The target is thioredoxin, with this sequence: MREILNRGEARESPPVDYPNQPVDLSDAEFDEFVNRHPLVVVDFWAEWCAPCRFMSPVVKELAAELAGKVVFGKLNVDLNPETAARFGIMSIPTFIVFKDGRPVDSIIGAMPKHRFKSLITQYLS

The starting design, a helical minibinder of 72 residues, has this sequence: GAARRRYARLIRRLRYALRKFALSERERRMIEELIEIFSEAVREDEEMTARMRFYVAMAMFLFRRVIRRARQ

Backbone model:
């Protein structure tokens, strides 16, 4: 089966500095993280947010699918109020897209995976 | 109840901040939105839910940041 053979190749890590799963962030490491990679999407969420829980598997899938192209972070707004306030997060989930360390878009609310992916991939050259 | 009094106190602090301090456009919009959120919470006698605690924490952080900046 071709998928079995590809599993062996797929187990090889992407290049250094390109996580293939969402990275949990805190206020302290936020700036370093968004500046380390050319295109970063940060998921602002909280445990009490049901739509956030819907989007969690979507973000996880895209982190794997877009590994090497887009890096995903997650920031819990209850634990990290400084960064949430800094970016004016007033509803969750909110996804902020960073290109070369600069915020270029805010995507607000839960949505189907294909729509979310489309909004993000427009920032790939 | 007690949550309503907390919301009312926060509204007064936020309105004071709008009048007293130099605010960025983002800060002004956030404060205005928080006032609306807490005003509705007062009208509805809303409990201090996890969602409301988030807004309370945000309001306190913004107020402290604005005061700290004004002292510099």
């Amino acid at each position: 089966m071709r998928e079995i053979l590809n599993r062996g190749e797929a187990r090889e890590s992407p290049p250094v500095d390109y996580p293939n799963q969402p990275v949990d962030l805190s206020d302290a490491e936020f700036d370093e993280f968004v500046n380390r990679h050319p295109l970063v999407v940060v998921d602002f969420w909280a445990e009490w947010c049901a739509p956030c829980r819907f989007m969690s598997p979507v973000v996880k899938e895209l982190a794997a699918e877009l590994a090497g192209k887009v890096v995903f972070g997650k920031l819990n707004v209850d634990l990290n109020p400084e960064t949430a306030a800094r970016f004016g997060i007033m509803s969750i989930p909110t996804f902020i897209v960073f290109k070369d360390g600069r915020p270029v878009d805010s995507i607000i609310g839960a949505m189907p995976k294909h729509r979310f992916k489309s909004l993000i991939t427009q920032y790939l050259s | 109840g007690a949550a309503r009094r907390r919301y009312a106190r926060l509204i007064r602090r936020l309105r004071y901040a709008l009048r007293k301090f130099a605010l960025s456009e983002r800060e002004r919009r956030m404060i205005e939105e928080l006032i609306e959120i807490f005003s509705e919470a007062v009208r509805e006698d809303e409990e201090m839910t996890a969602r409301m605690r988030f807004y309370v924490a945000m309001a306190m952080f913004l107020f402290r940041r604005v005061i700290r900046r004004a002292r510099q």

The binder's second and third helices face a patch of the target that includes Trp48, Val77, Gly88 and Met90 in loops, and Glu82, Ala85 and Arg86 in a helix. All structures and binding outcomes here are inferred by computation, not observed in experiments. Each step alters the binder and compares it with the running best, initially the starting design.

The first step puts valine in place of Ile37, which grazes the target's Met90, and asparagine in place of Phe61, which rests on the target's Glu82 and Ala85. Is this variant predicted to bind more weakly than the running best, or more strongly?

Result: Much more weakly, most likely. No reliable bound arrangement emerges. Polar asparagine may suit the methyl group of Ala85 poorly, but either replacement could be responsible.

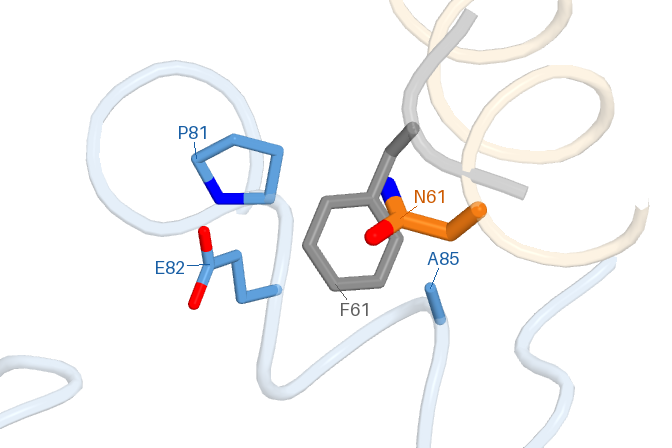
Asparagine in place of Phe61 near the target's Pro81, Glu82 and Ala85, with the old side chain gray, the new one orange and target residues blue. Here and below, any dashes link polar atoms that lie close in one sampled model; the text follows the consensus of the predictions, so the two can differ.

Tyr55, on the third helix, lies against the target's Met90 and hydrogen-bonds to its backbone. Does tryptophan in place of Tyr55 improve, impair or maintain predicted binding?

Result: It likely impairs binding, and the placement becomes uncertain. Tryptophan is still aromatic, but it is bulkier and lacks the hydroxyl that probably makes the hydrogen bond.

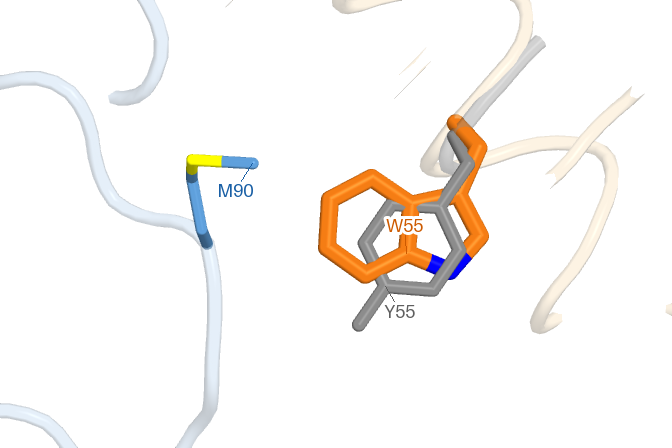
Tryptophan in place of Tyr55, beside the target's Met90.

With methionine in place of Phe61, the ring over the target's Glu82 and Ala85, is the design expected to bind worse than the running best?

Result: No, it should bind about the same, and it is not adopted. Methionine keeps the contact with Glu82 and trades Ala85 for the target's Pro81. A flexible nonpolar chain apparently serves here as well as a ring.

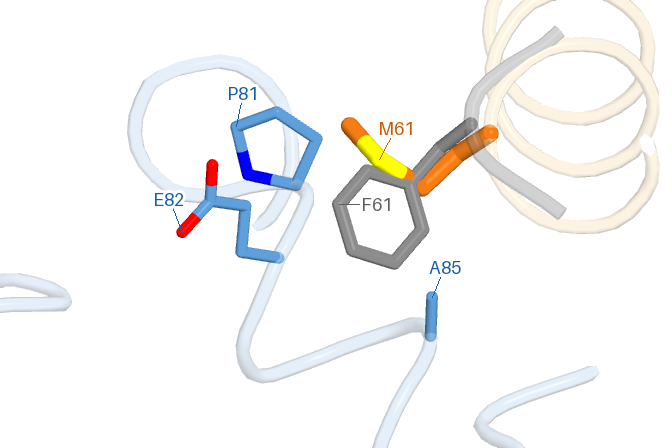
Methionine in place of Phe61, with the target's Pro81, Glu82 and Ala85.

Phe54, on the third helix, nestles against the target's Trp48 and Val77. If we introduce histidine in place of Phe54, does computed binding go down?

Result: Yes, it is predicted to drop, with no dependable docking. Histidine's smaller, more polar ring is probably a poorer partner for these hydrophobic side chains.

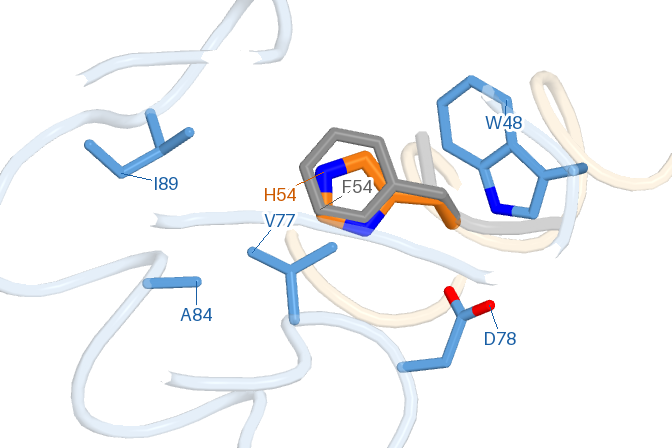
Histidine in place of Phe54, among the target's Trp48, Val77, Asp78, Ala84 and Ile89.

Leu34, on the second helix, touches the target's Met90, while Ala50, on the third, touches the target's Trp48. With valine in place of Leu34 and glutamate in place of Ala50, how does the binder compare with the running best?

Result: It is expected to bind far worse, and its position is unresolved. Valine may fall short of Met90, or glutamate may crowd Trp48 with a charged group; this step cannot separate the two.

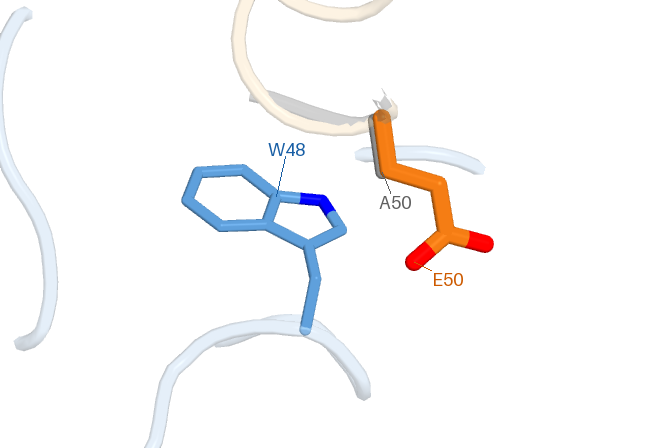
Glutamate in place of Ala50 near the target's Trp48, with the variant laid onto the earlier design's pose.

Met58, on the third helix, lies against the target's Ala85. Is alanine in place of Met58 expected to make the binder stick better?

Result: No, predicted binding is far worse, and no convincing complex forms. Trimming a long nonpolar chain to a methyl group probably leaves a gap in the middle of the interface.

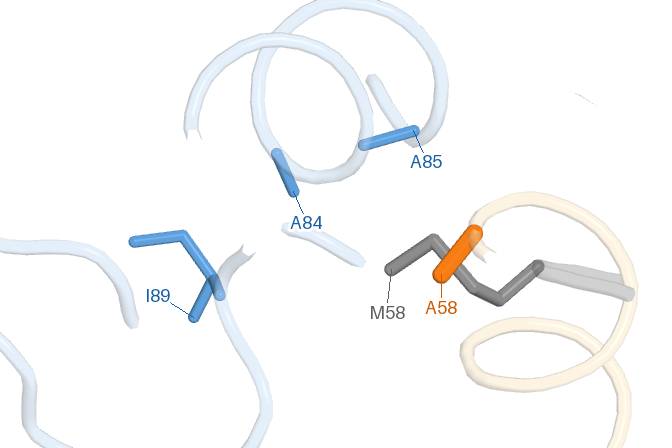
Alanine in place of Met58, near the target's Ala84, Ala85 and Ile89.

Now take valine in place of Tyr55, the hydrogen-bonding partner of the target's Met90, with methionine in place of Phe61, over the target's Glu82 and Ala85. Is this variant expected to bind more weakly or more strongly?

Result: Far more weakly, most likely, with no settled placement. Methionine at 61 is roughly neutral alone, so suspicion falls on valine, which offers neither tyrosine's reach nor its hydroxyl.

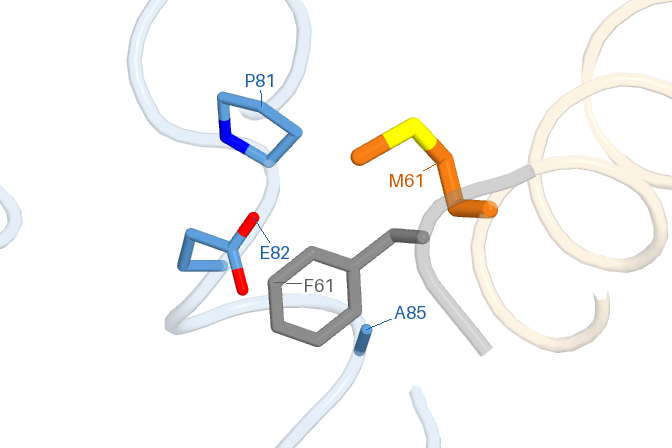
Methionine in place of Phe61, shown with the target's Pro81, Glu82 and Ala85.

Met58 and Phe61 both contact the target's Ala85, and Phe61 also meets its Glu82. Do asparagine in place of Met58 and tyrosine in place of Phe61 improve, impair or maintain modelled binding?

Result: They likely impair it, leaving the docking in doubt. Both bring polar groups to a largely nonpolar contact, where shedding water may be costly, though their separate effects are unknown.

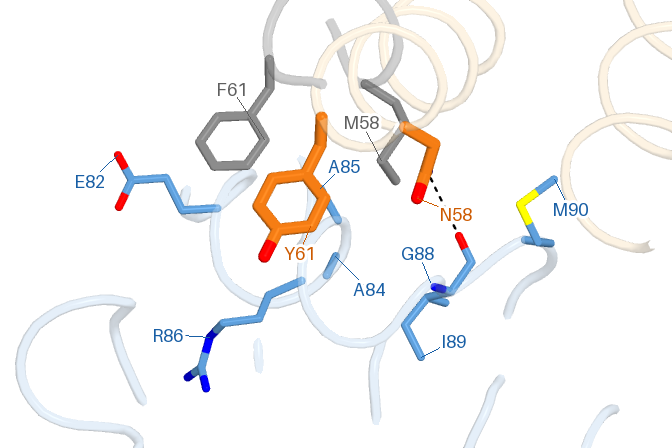
Asparagine in place of Met58 and tyrosine in place of Phe61, with the target's Glu82, Ala84, Ala85, Arg86, Gly88, Ile89 and Met90.

With threonine in place of Phe54, the ring against the target's Trp48 and Val77, is the design predicted to bind worse?

Result: Yes, it should bind far worse, and it cannot be placed with confidence. Threonine is polar and short. Its larger penalty than histidine's suggests that both size and hydrophobic character matter here.

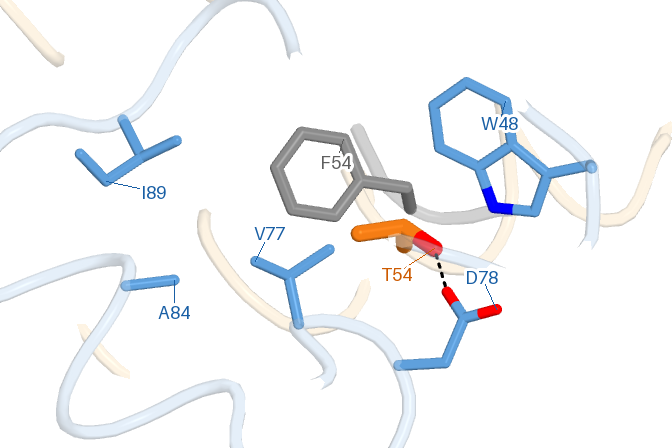
Threonine in place of Phe54, among the target's Trp48, Val77, Asp78, Ala84 and Ile89.

If we introduce valine in place of Phe61, which covers the target's Glu82 and Ala85, does computed binding go down?

Result: No, it is predicted to rise greatly, and this becomes the running best. Valine keeps both contacts and adds the target's Pro81, while the binder's Arg64 gains a salt bridge with Glu82. A compact nonpolar side chain may let the helices sit more snugly than phenylalanine or methionine does, bringing those charges together.

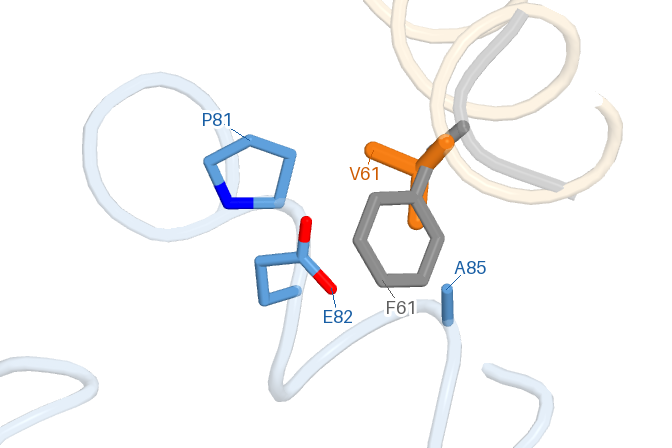
Valine in place of Phe61, with the target's Pro81, Glu82 and Ala85.

Glu33, on the second helix, leans on the target's Met90. With tyrosine in place of Glu33, how does the binder compare with the running best, which now carries Val61?

Result: It is expected to bind far worse, with no trustworthy bound arrangement. Aromatic rings often pair well with methionine, but this one may be too bulky for the space, and glutamate's charge is also lost.

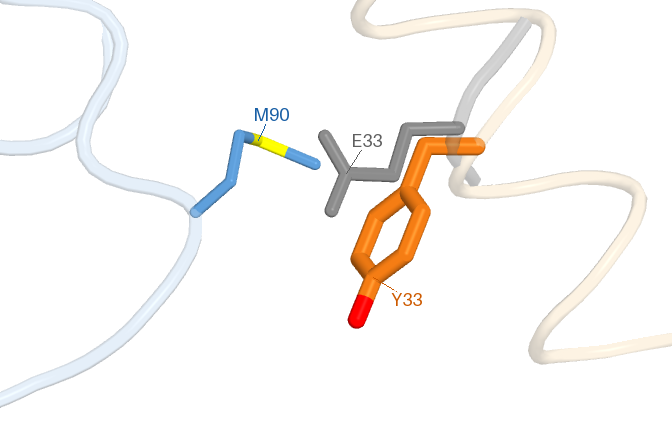
Tyrosine in place of Glu33, beside the target's Met90.

In the running best, Phe54 meets the target's Trp48 and Val77, and Met58 meets its Ala84 and Ala85. Are serine in place of Phe54 and valine in place of Met58 expected to make the binder stick better?

Result: No, computed binding is far worse, and the placement is unreliable. Both replacements probably hollow out the interface, in keeping with the earlier losses from shortening either side chain alone.

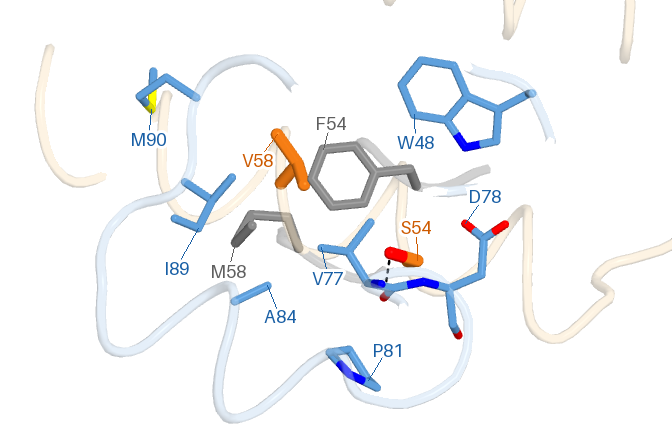
Serine in place of Phe54 and valine in place of Met58, with the target's Trp48, Val77, Asp78, Pro81, Ala84, Ile89 and Met90.

Arg65, farther along the third helix, only brushes the target's Glu82 and Arg86. Is a variant with tryptophan in place of Arg65 predicted to bind more weakly or more strongly?

Result: More strongly, most likely, and it becomes the running best. Tryptophan hydrogen-bonds to Glu82 and lies against the target's Ala85 and Arg86. Its indole offers both a hydrogen-bond donor and a broad flat face, and removing a positive charge near Arg86 may also help.

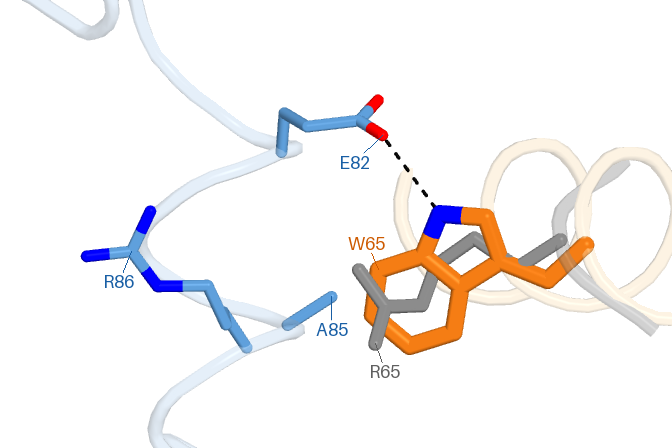
Tryptophan in place of Arg65, with the target's Glu82, Ala85 and Arg86.

Val56, on the third helix, makes no lasting contact with the target. Does alanine in place of Val56 improve, impair or maintain the predicted binding of the running best, now carrying Val61 and Trp65?

Result: It likely impairs binding. Alanine also stays clear of the target, and the binder's Met58 gains a contact with the target's Met90. These contacts do not explain the loss; valine may support the binder's own fold.

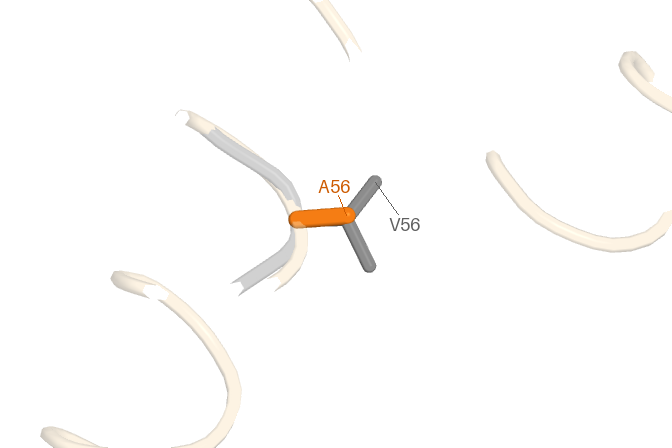
Alanine in place of Val56, with no target residue close enough to be drawn.

Glu33 and Leu34 both rest against the target's Met90. With tryptophan in place of Glu33, together with phenylalanine in place of Leu34, is the design expected to bind worse?

Result: Yes, it should bind far worse, and no clear docking emerges. The rings may overcrowd Met90, echoing tyrosine at 33, although neither replacement is tested alone.

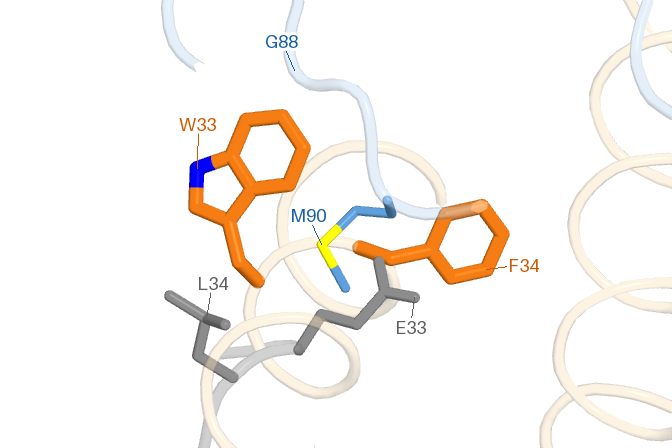
Tryptophan in place of Glu33 and phenylalanine in place of Leu34, near the target's Gly88 and Met90.

On the third helix, Arg51 lies along the target's Trp48, and Ala57 just grazes its Pro81. If we introduce glutamine in place of Arg51 and tyrosine in place of Ala57, does modelled binding go down?

Result: Yes, it is predicted to drop sharply. Glutamine still touches Trp48, tyrosine only skims the target's Asp78 and Pro81, and the binder's Arg26 loses contact with the target's Gly88. These modest shifts hardly explain so large a fall. Arginine's charge may favor the tryptophan ring, or tyrosine may be awkward to accommodate.

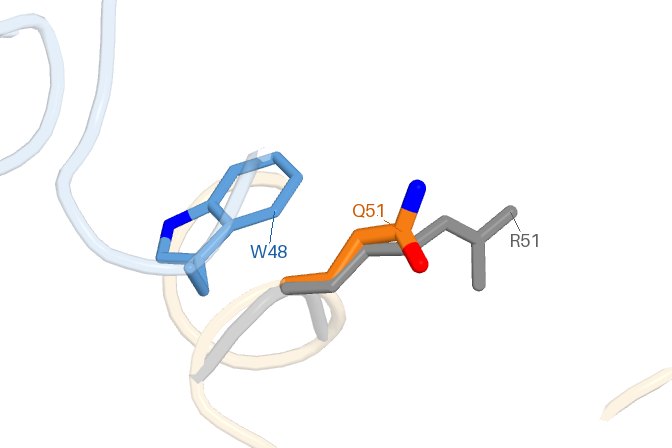
Glutamine in place of Arg51, beside the target's Trp48.

Arg26, on the second helix, hydrogen-bonds to the backbone of the target's Arg86 and touches its Phe87 and Gly88, while Ala50 sits against its Trp48. With leucine in place of Arg26 and glycine in place of Ala50, how does the binder compare with the running best?

Result: It is expected to bind better, and both replacements are kept. Yet the hydrogen bond disappears, leucine merely brushes the target's Ala85, Arg86 and Gly88, and glycine scarcely reaches Trp48. The contacts do not account for the gain. Less positive charge near Arg86 or more room for Trp48 might help, but neither replacement can be credited separately.

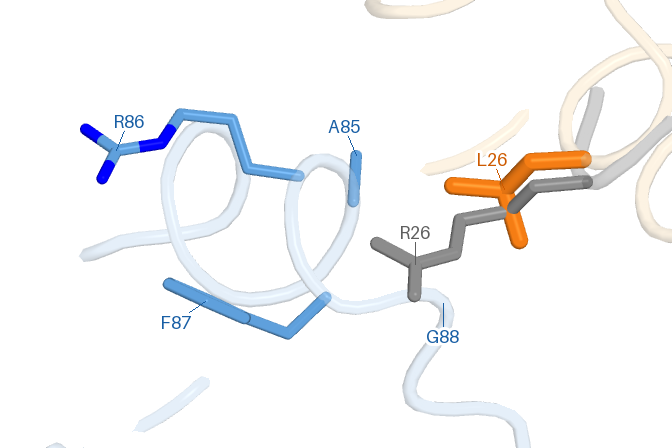
Leucine in place of Arg26, near the target's Ala85, Arg86, Phe87 and Gly88.

That design is the best overall, carrying Leu26, Gly50, Val61 and Trp65. It is predicted to bind far better than the starting design, with a confidently modelled interface.

Its sequence is: GAARRRYARLIRRLRYALRKFALSELERRMIEELIEIFSEAVREDEEMTGRMRFYVAMAMVLFRWVIRRARQ

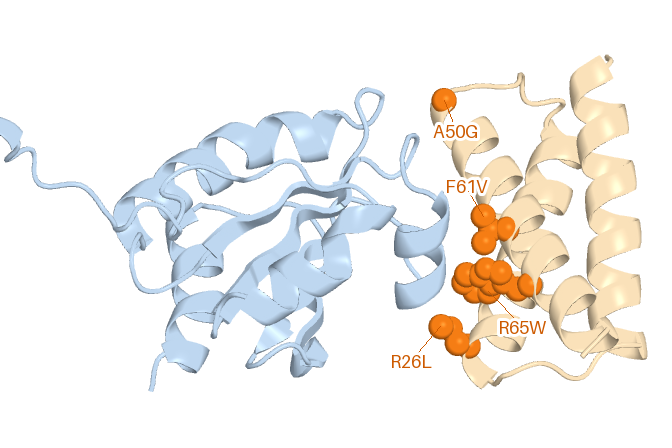
The whole final complex, with the target pale blue, the binder pale orange and the side chains that differ from the start shown as orange spheres.

For this target, the predictions favor a well-filled nonpolar center. That means a large hydrophobic ring at binder position 54, against the target's Trp48, Val77 and Ile89, and a long nonpolar chain such as methionine at 58, over its Ala84 and Ala85. Around the target's Met90, they favor keeping the binder's Tyr55, with its hydrogen bond to the target backbone, alongside Met30, Glu33 and Leu34, although Met30 is never varied.

Along the target's helix, they favor compact valine at 61 against Pro81, Glu82 and Ala85, arginine at 64 for a salt bridge with Glu82, and tryptophan at 65 to hydrogen-bond with Glu82 and cover Ala85 and Arg86. Leu26 and Gly50 are supported only as a pair, as is keeping Arg51 and Ala57. The predictions weigh against shorter or polar side chains at 54 and 58, bulky rings at 33, giving up tyrosine at 55, and trimming Val56, even though it lies away from the target.